Refining a helical minibinder against a PEGA domain

An aspartate on a loop, flanked by two other acidic residues, marked the site studied here on a PEGA domain-containing protein from Rhodocyclales. The binder was an arginine-rich miniprotein of 86 residues. All structures and binding effects described here came from computation, not experiment.

Target sequence: MLSLAGAPGSAAHAAPSRAFPEDARKTTMTFASAGTVLVDDEPASLSPGAQIRNTYNRIVLPSHIRGEYKVRVKFDKHGQIHRVWILTPEEAAIPDPKR

Starting binder: QRRLRRLRRTLRRLMRLFRRFRRMRRRPGEERLLRRLRRIYLSYFIFYGEAAARGERAAEADEGKLPSQAEVQEVIRRVRAALRRQ

Here is the predicted structure of the unmutated complex.
């Protein structure tokens, strides 16, 4: 009985924390429509190859996201948004690496 | 369309006021005013983006979610007054 209580459902879903690149800055993004976004309330552009990952780490289309989210964002060399991770509350509490 | 142009003009005015007010040195009571201005600005940004992307008719179902014109004008008035103090 003890081995059954400890195996299903409780241990199998302890997902590890996601690793973020050191240059992925924690910020707030607002999504209005495809290609229309704000970073810290300022208009910004998505790069052609931008990827947005949800809290389950699945890639989602920018056109399917609406509203305001805590994220980590990585910009490309042109200052466009290249990678976005929508954060869980636990992830949002982790401070940026020291510079 | 005529309504979209008006919304765009209002959004541009809100964005300019928000940038200026955020940069200025604010008095203690003015932080709440900044948060109100931000909320109005974001509401217009989201609504205009939807109207531009999906068409004005599709966005009209969401128009009741914008702050009232009375609230918008009151906030603009108070922010403009604060900006003149500078």
């Amino acid at each position: 009985m003890l081995s059954l209580a400890g195996a299903p459902g409780s241990a199998a879903h302890a997902a590890p924390s996601r690793a973020f690149p050191e240059d992925a800055r924690k910020t707030t993004m607002t999504f209005a429509s495809a290609g229309t976004v704000l970073v810290d309330d300022e208009p910004a552009s998505l790069s052609p190859g931008a990827q947005i990952r949800n809290t389950y780490n699945r890639i989602v289309l920018p056109s399917h996201i609406r509203g305001e989210y805590k994220v980590r964002v990585k910009f490309d060399k042109h200052g466009q948004i290249h990678r976005v991770w929508i954060l869980t509350p636990e992830e949002a509490a982790i401070p940026d690496p020291k510079r | 369309q005529r309504r979209l142009r008006r919304l765009r003009r209002t959004l541009r005015r809100l964005m300019r006021l928000f940038r200026r007010f955020r940069r200025m040195r604010r008095r203690p009571g003015e932080e709440r005013l900044l948060r109100r201005l931000r909320r109005i600005y974001l509401s217009y940004f989201i609504f205009y983006g939807e109207a531009a992307a999906r068409g004005e008719r599709a966005a009209e179902a969401d128009e009741g979610k914008l702050p009232s014109q009375a609230e918008v004008q009151e906030v603009i008035r108070r922010v403009r007054a604060a900006l003149r103090r500078q």

That aspartate was the target's Asp41, and binder residues Phe18, Arg38 and Tyr41 gathered around it. From the binder's first helix, Arg19 and Arg22 paired with target Glu42, while Met15 rested on target Pro43. From the second, Phe45 covered a target strand at Thr36, Val37 and Leu38. Each design was made from the running best, initially this starting binder.

Against the running best, the Arg22Tyr/Arg38Tyr variant lost heavily on predicted affinity. Arg22 had formed a salt bridge with target Glu42 and a hydrogen bond to the backbone of target Asp40, while Arg38 had paired with target Asp41 and Glu68. The variant had no reliable bound structure, plausibly because neutral tyrosines cannot complement these acids.

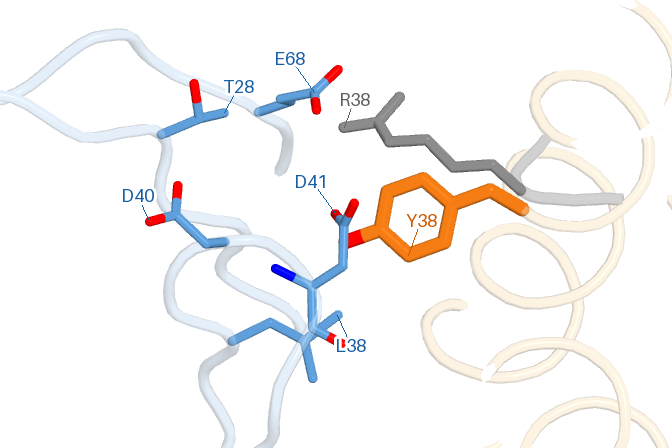
Arg38Tyr overlaid on the earlier pose, with the old side chain in gray, the new one in orange, and target residues including Asp41 and Glu68 in blue. Throughout, dashed lines are the polar contacts of just the one model drawn; only those that persist from model to model count as bonds in the text.

The predicted effect of Arg38Asn/Tyr41Asn was a large drop in target engagement. Both original residues had leaned on target Asp41, with Tyr41 also hydrogen bonding to its backbone. Asparagine is short and uncharged, so it probably could not do either job, and the binder could not be placed with confidence.

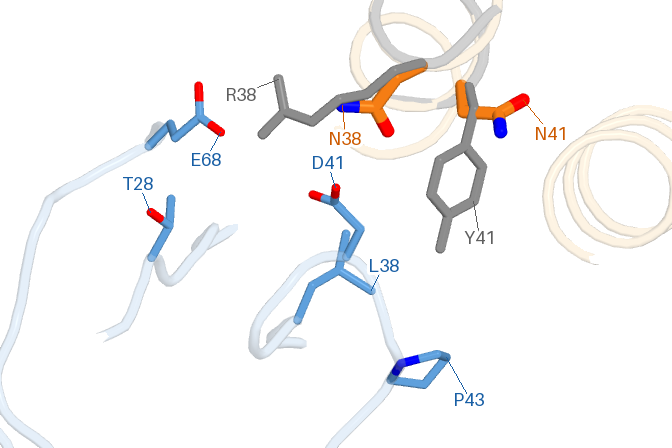
Arg38Asn/Tyr41Asn on the earlier pose, near target Asp41, Pro43 and Glu68.

Against the target, Phe18Tyr/Arg38Tyr was expected to perform far worse than the running best. It added a hydroxyl to the ring lying against target Asp41 and again removed the charge facing target Asp41 and Glu68. No dependable pose emerged, and the hydroxyl's own effect could not be separated out.

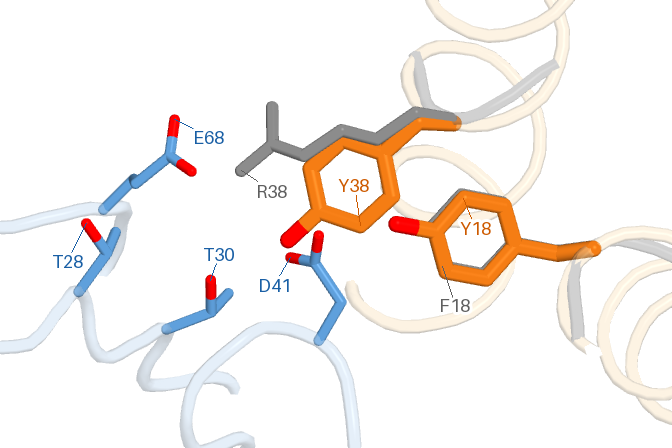
Phe18Tyr/Arg38Tyr on the earlier pose, beside target Asp41 and Glu68.

Leu42Tyr/Ala53Leu lost to the running best by a wide margin in computed affinity. On the second helix, Leu42 had only grazed target Leu38 and Asp41, and Ala53 had just reached target Ser33. Larger side chains may have crowded the interface, but the modelled complex was too uncertain to show this.

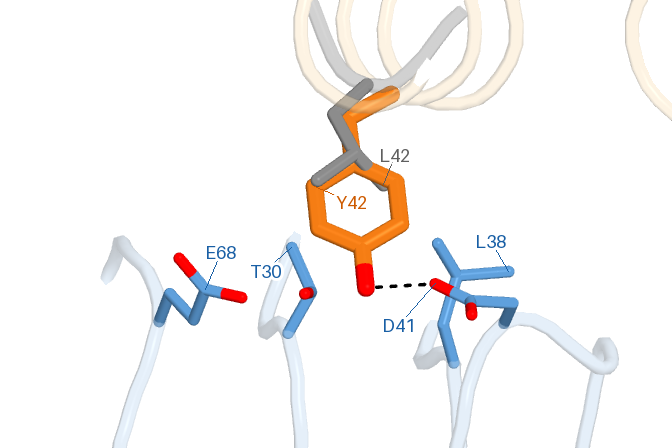
Leu42Tyr among target Thr30, Leu38, Asp41 and Glu68.

With Tyr41His/Glu50Trp, modelled engagement fell sharply, leaving no trustworthy pose. Histidine may have been too short to keep tyrosine's hydrogen bond to the backbone of target Asp41. Tryptophan, meanwhile, put a bulky neutral ring where an acid had lightly touched target Arg66. The starting binder remained the running best.

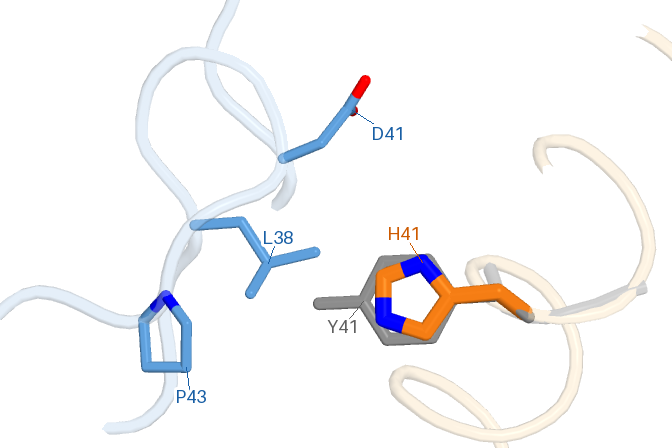
Tyr41His on the earlier pose, with target Leu38, Asp41 and Pro43.

Against the target, Leu42Ile/Ala53Glu/Arg54Val was predicted to perform better than the running best. Where alanine had scarcely met target Ser33, Glu53 lay against it and formed a hydrogen bond. Ile42 stayed in light contact, and neither residue at position 54 steadily touched the target. The new bond was a likely contributor, though it was not tested alone. All three replacements were carried forward.

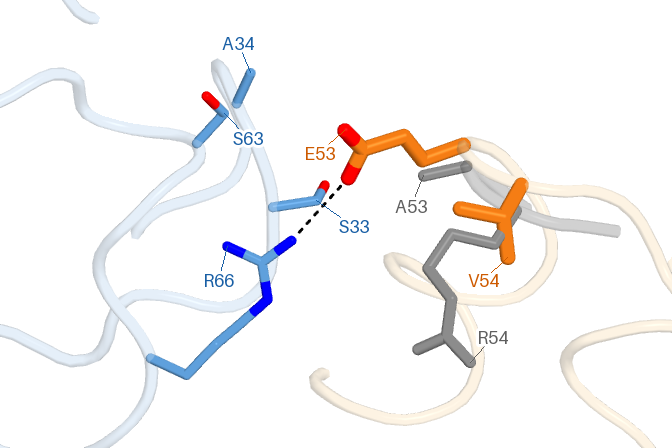
Ala53Glu and Arg54Val, shown with target Ser33, Ala34 and Arg66.

Against this new running best, Phe45Tyr/Glu50Asp lost badly on predicted affinity. Phe45 had nestled against target Ala32, Thr36, Val37 and Leu38, and Glu50 had by now formed a salt bridge with target Arg66. The variant had no convincing placement. Burying a hydroxyl could have been costly, as could shortening the acid's reach.

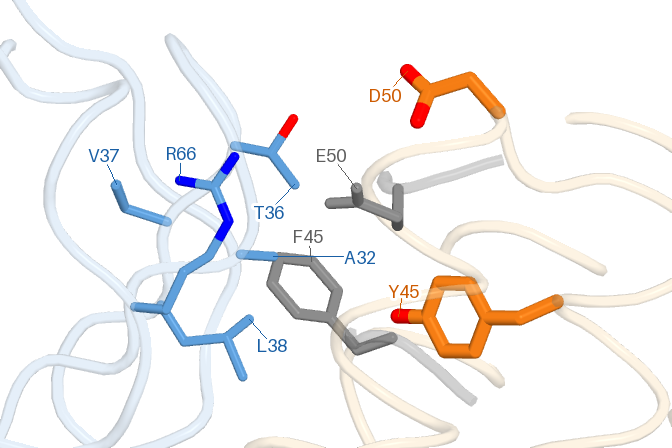
Phe45Tyr/Glu50Asp on the earlier pose, near target Thr36, Leu38 and Arg66.

The computed effect of Met15Val/Arg38Tyr/Ile42Met was much weaker engagement, with no settled pose. Valine offered less reach toward target Pro43, tyrosine could not form salt bridges with target Asp41 and Glu68, and methionine lengthened a side chain that had skimmed target Leu38. Any of these could have contributed.

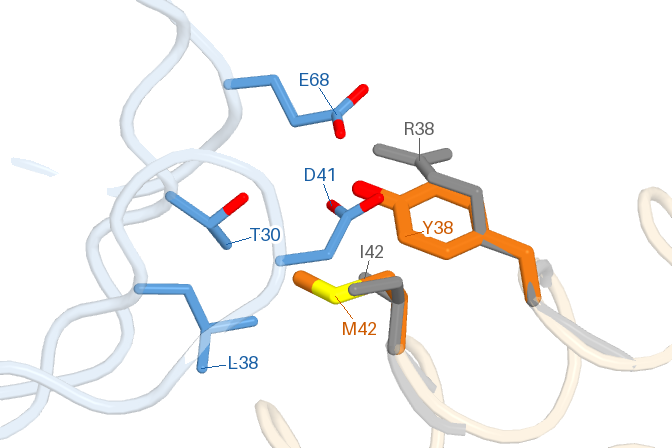
Arg38Tyr and Ile42Met on the earlier pose, facing target Leu38, Asp41 and Glu68.

Arg38Asp/Glu53Leu was expected to bind far less well than the running best. Aspartate reversed the charge facing target Asp41 and Glu68, while leucine's side chain could not hydrogen bond to target Ser33. Repulsion and a lost polar contact were reasonable explanations, although no reliable structure supported them.

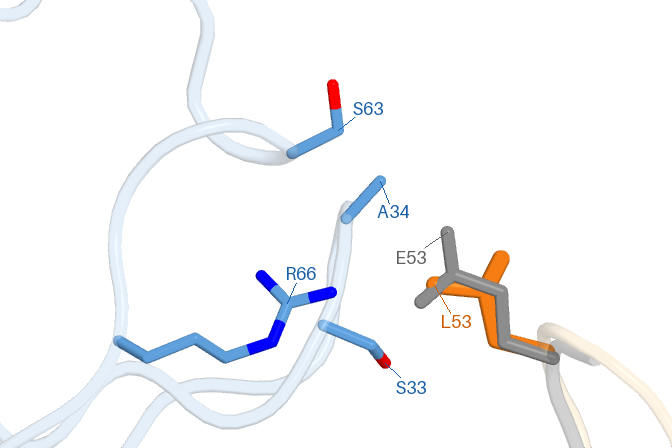
Glu53Leu on the earlier pose, beside target Ser33 and Ala34.

Against the running best, Phe45Leu/Ile46Ser lost on modelled affinity. Leu45 kept target Thr36 and Leu38 and reached Pro43, but gave up Ala32 and Val37. Ser46 only brushed the target, whereas isoleucine had pressed against its Thr30 and Ala32. Elsewhere, binder Arg38 gained a hydrogen bond to target Thr30, but Met15 left target Pro43 and Tyr41 released target Asp41. The smaller side chains apparently let the whole binder shift.

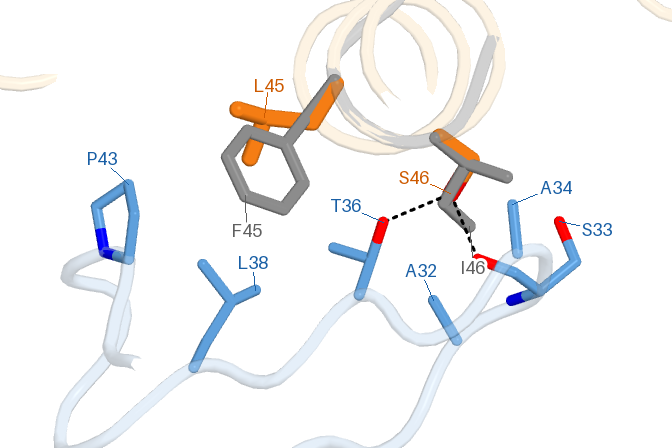
Phe45Leu/Ile46Ser near target Ala32, Thr36, Leu38 and Pro43, with the old binder overlaid on the new pose.

Phe18Trp/Arg38Ala greatly reduced predicted engagement. Both original side chains had lain against target Asp41; one was now bulkier, and the other was cut to a methyl group incapable of salt bridges. The binder found no clear position, which suggested that a larger ring could not make up for the missing arginine.

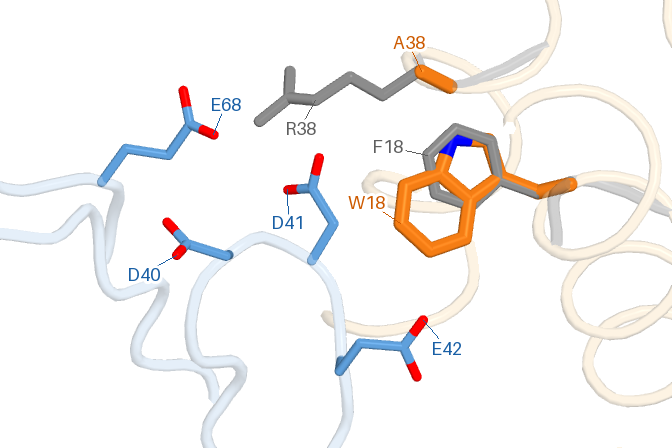
Phe18Trp/Arg38Ala on the earlier pose, around target Asp40, Asp41, Glu42 and Glu68.

Against the target, Arg38His/Ile42Val was computed to perform far worse than the running best. His38 hydrogen bonded to target Asp41 but lacked arginine's salt bridges to that residue and target Glu68. Val42 made the same faint contacts as isoleucine, and binder Arg22 gained a salt bridge to target Asp41. A hydrogen bond thus seemed a poor substitute for a long, charged side chain at position 38.

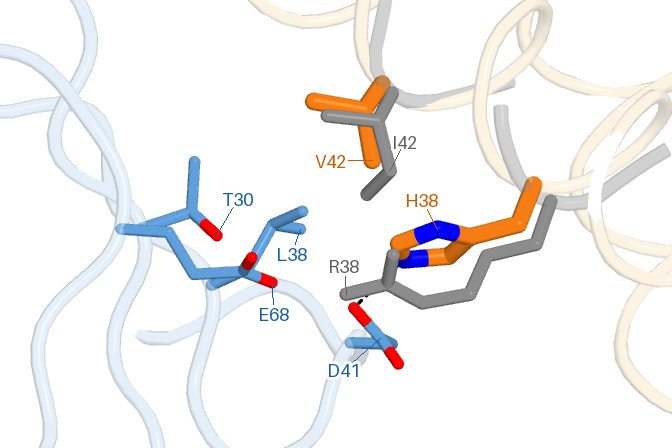
Arg38His/Ile42Val with target Thr30, Leu38, Asp41 and Glu68.

Met24Arg/Pro28Glu/Ile42Arg fell far behind the running best on predicted affinity and gave no credible pose. Ile42 had sat close to target Leu38, where a long, charged arginine may have fitted poorly. Binder Met24 and Pro28 had made no lasting target contact, so contacts could not explain any part they played.

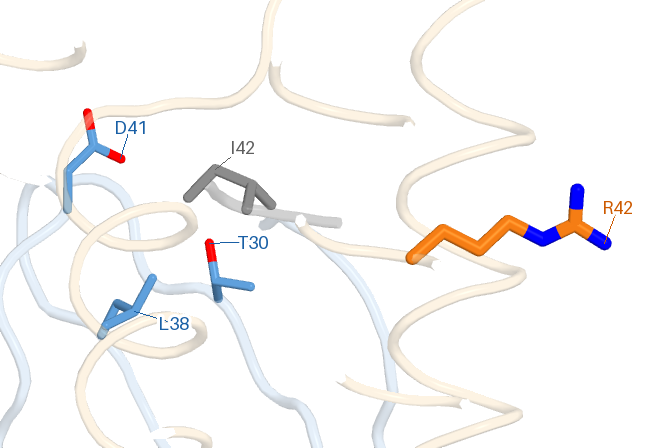
Ile42Arg on the earlier pose, near target Thr30, Leu38 and Asp41.

The modelled effect of Gly49Gln/Ala52Leu was improved engagement. Glycine had hardly reached target Ser33 and Thr36, whereas Gln49 settled against target Ala32 and Thr36. Position 52 had no consistent target contact before or after. Filling a gap probably helped, and replacing glycine may also have steadied the helix. This design became the running best.

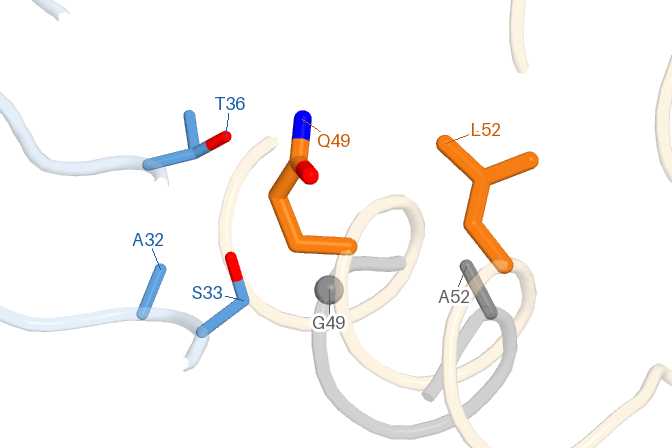
Gly49Gln/Ala52Leu, shown with target Ala32, Ser33 and Thr36.

Against the target, Ile46Val/Gln49Ala was predicted to outperform the running best. Val46 rested on target Ala32, where isoleucine had rested on target Thr30. Ala49 kept glutamine's contacts with target Ala32 and Thr36, suggesting that a methyl group sufficed. Binder Glu53 also gained a hydrogen bond to the backbone of target Ala34, perhaps because the trimmed helix sat closer. Both replacements were kept.

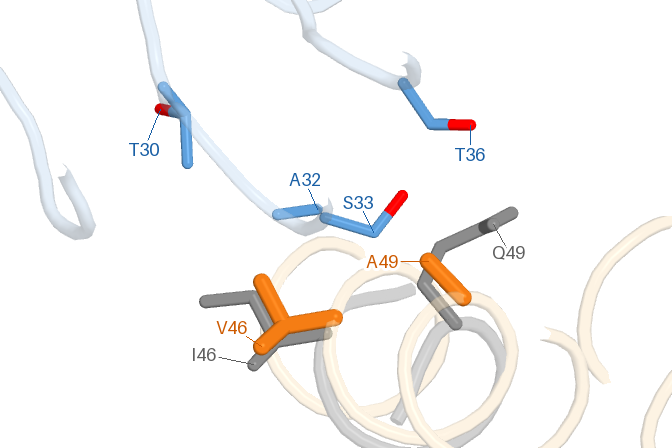
Ile46Val/Gln49Ala opposite target Thr30, Ala32, Ser33 and Thr36.

Against that running best, Met15Tyr/Tyr41Trp lost heavily on computed affinity. Tyr15 touched target Glu42 as well as Pro43. Trp41 kept the backbone hydrogen bond to target Asp41 but moved its packing to target Leu38 and Pro43. Binder Arg22 gained a salt bridge with target Asp40 and Ala49 met target Ser33, while Val46 left target Ala32. These contacts did not readily explain so large a loss.

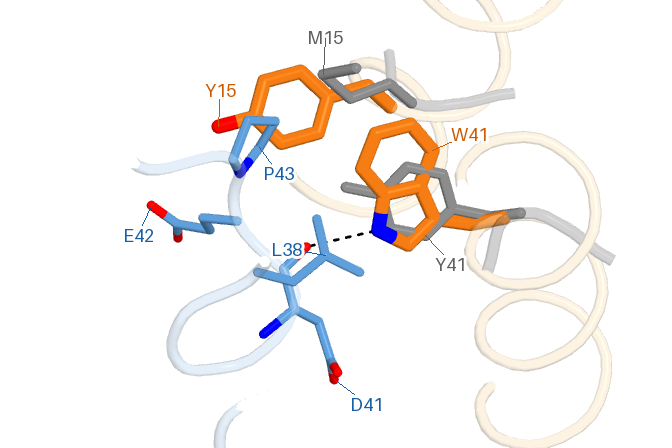
Met15Tyr/Tyr41Trp beside target Leu38, Asp41, Glu42 and Pro43.

With Tyr41Trp/Phe45Gly/Val46Ile, predicted engagement dropped steeply and the pose became uncertain. Glycine removed the ring that had spanned target Ala32, Thr36, Val37, Leu38 and Pro43, probably leaving a hollow. The other replacements, which enlarged side chains facing target Asp41 and Ala32, may have added to the cost.

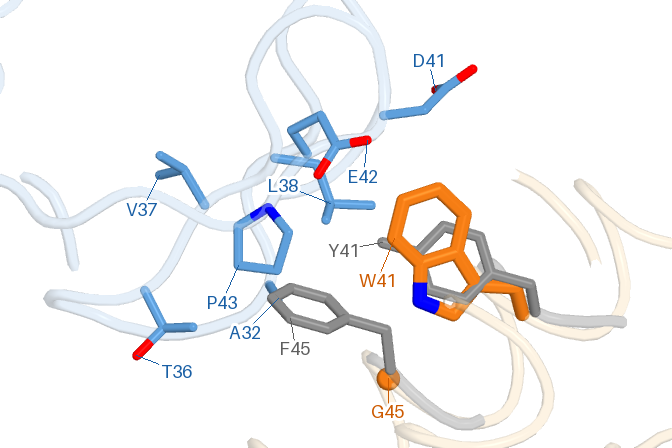
Tyr41Trp and Phe45Gly on the earlier pose, over target Ala32, Thr36, Leu38 and Asp41.

Arg22Asn/Ile42Gln was expected to perform much worse than the running best. Arg22 had held target Glu42 and the backbone of target Asp40, and Ile42 had come to rest against target Leu38. No firm pose was found, consistent with losing a charge at one position and a nonpolar surface at the other.

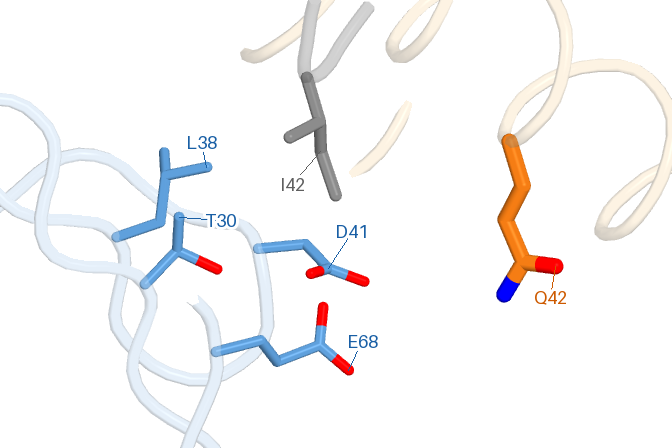
Ile42Gln on the earlier pose, near target Thr30, Leu38 and Asp41.

Against the running best, Phe18Lys/Val46Leu lost by a large margin on predicted affinity and could not be reliably positioned. Lysine offered target Asp41 a positive charge but removed the ring that had covered it, while leucine added bulk at target Ala32. Extra charge apparently did not compensate for the altered fit.

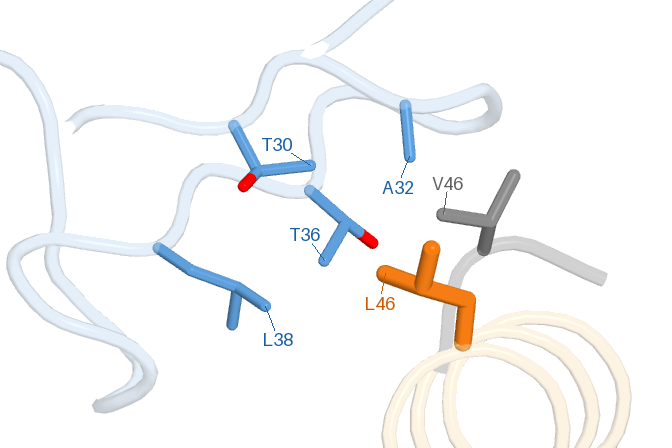
Val46Leu with target Thr30, Ala32, Thr36 and Leu38.

The best design overall was the one produced by Ile46Val/Gln49Ala. It differed from the start by Leu42Ile/Ile46Val/Gly49Ala/Ala52Leu/Ala53Glu/Arg54Val and was predicted to bind far better, with a confidently modelled interface.

Final binder: QRRLRRLRRTLRRLMRLFRRFRRMRRRPGEERLLRRLRRIYISYFVFYAEALEVGERAAEADEGKLPSQAEVQEVIRRVRAALRRQ

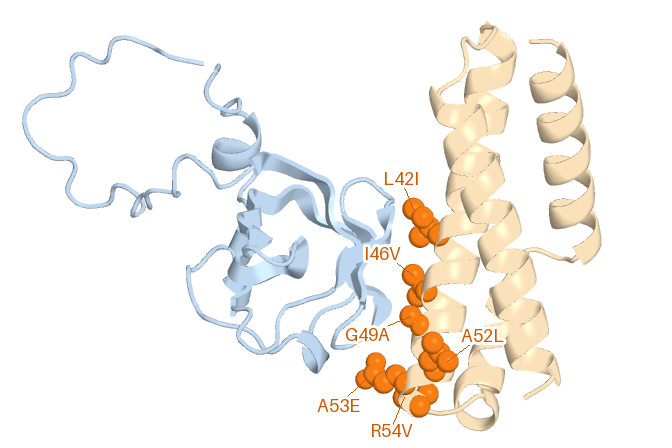
The final complex, with the target in pale blue, the binder in pale orange and the side chains that differ from the start as orange spheres.

At the target's acidic patch, the predictions favored long positive side chains supported by aromatic rings. Binder Arg38 paired with target Asp41 and Glu68, and Arg19 and Arg22 with target Glu42. Phe18 and Tyr41 lay against target Asp41, the tyrosine also bonding to its backbone, while Met15 covered target Pro43. Every design lacking Arg38 fared far worse, although each carried other replacements too.

Along the neighboring strands, the predictions favored a close nonpolar fit from the second helix: phenylalanine at position 45, isoleucine at 42 against target Leu38, and compact valine and alanine at 46 and 49 against target Ala32. Beyond them, glutamate at 53 reached target Ser33 and the Ala34 backbone. With the caution that replacements were always made in groups, the predictions argued against removing the interface arginines, resizing the aromatic residues, or putting bulky or polar side chains at binder position 42.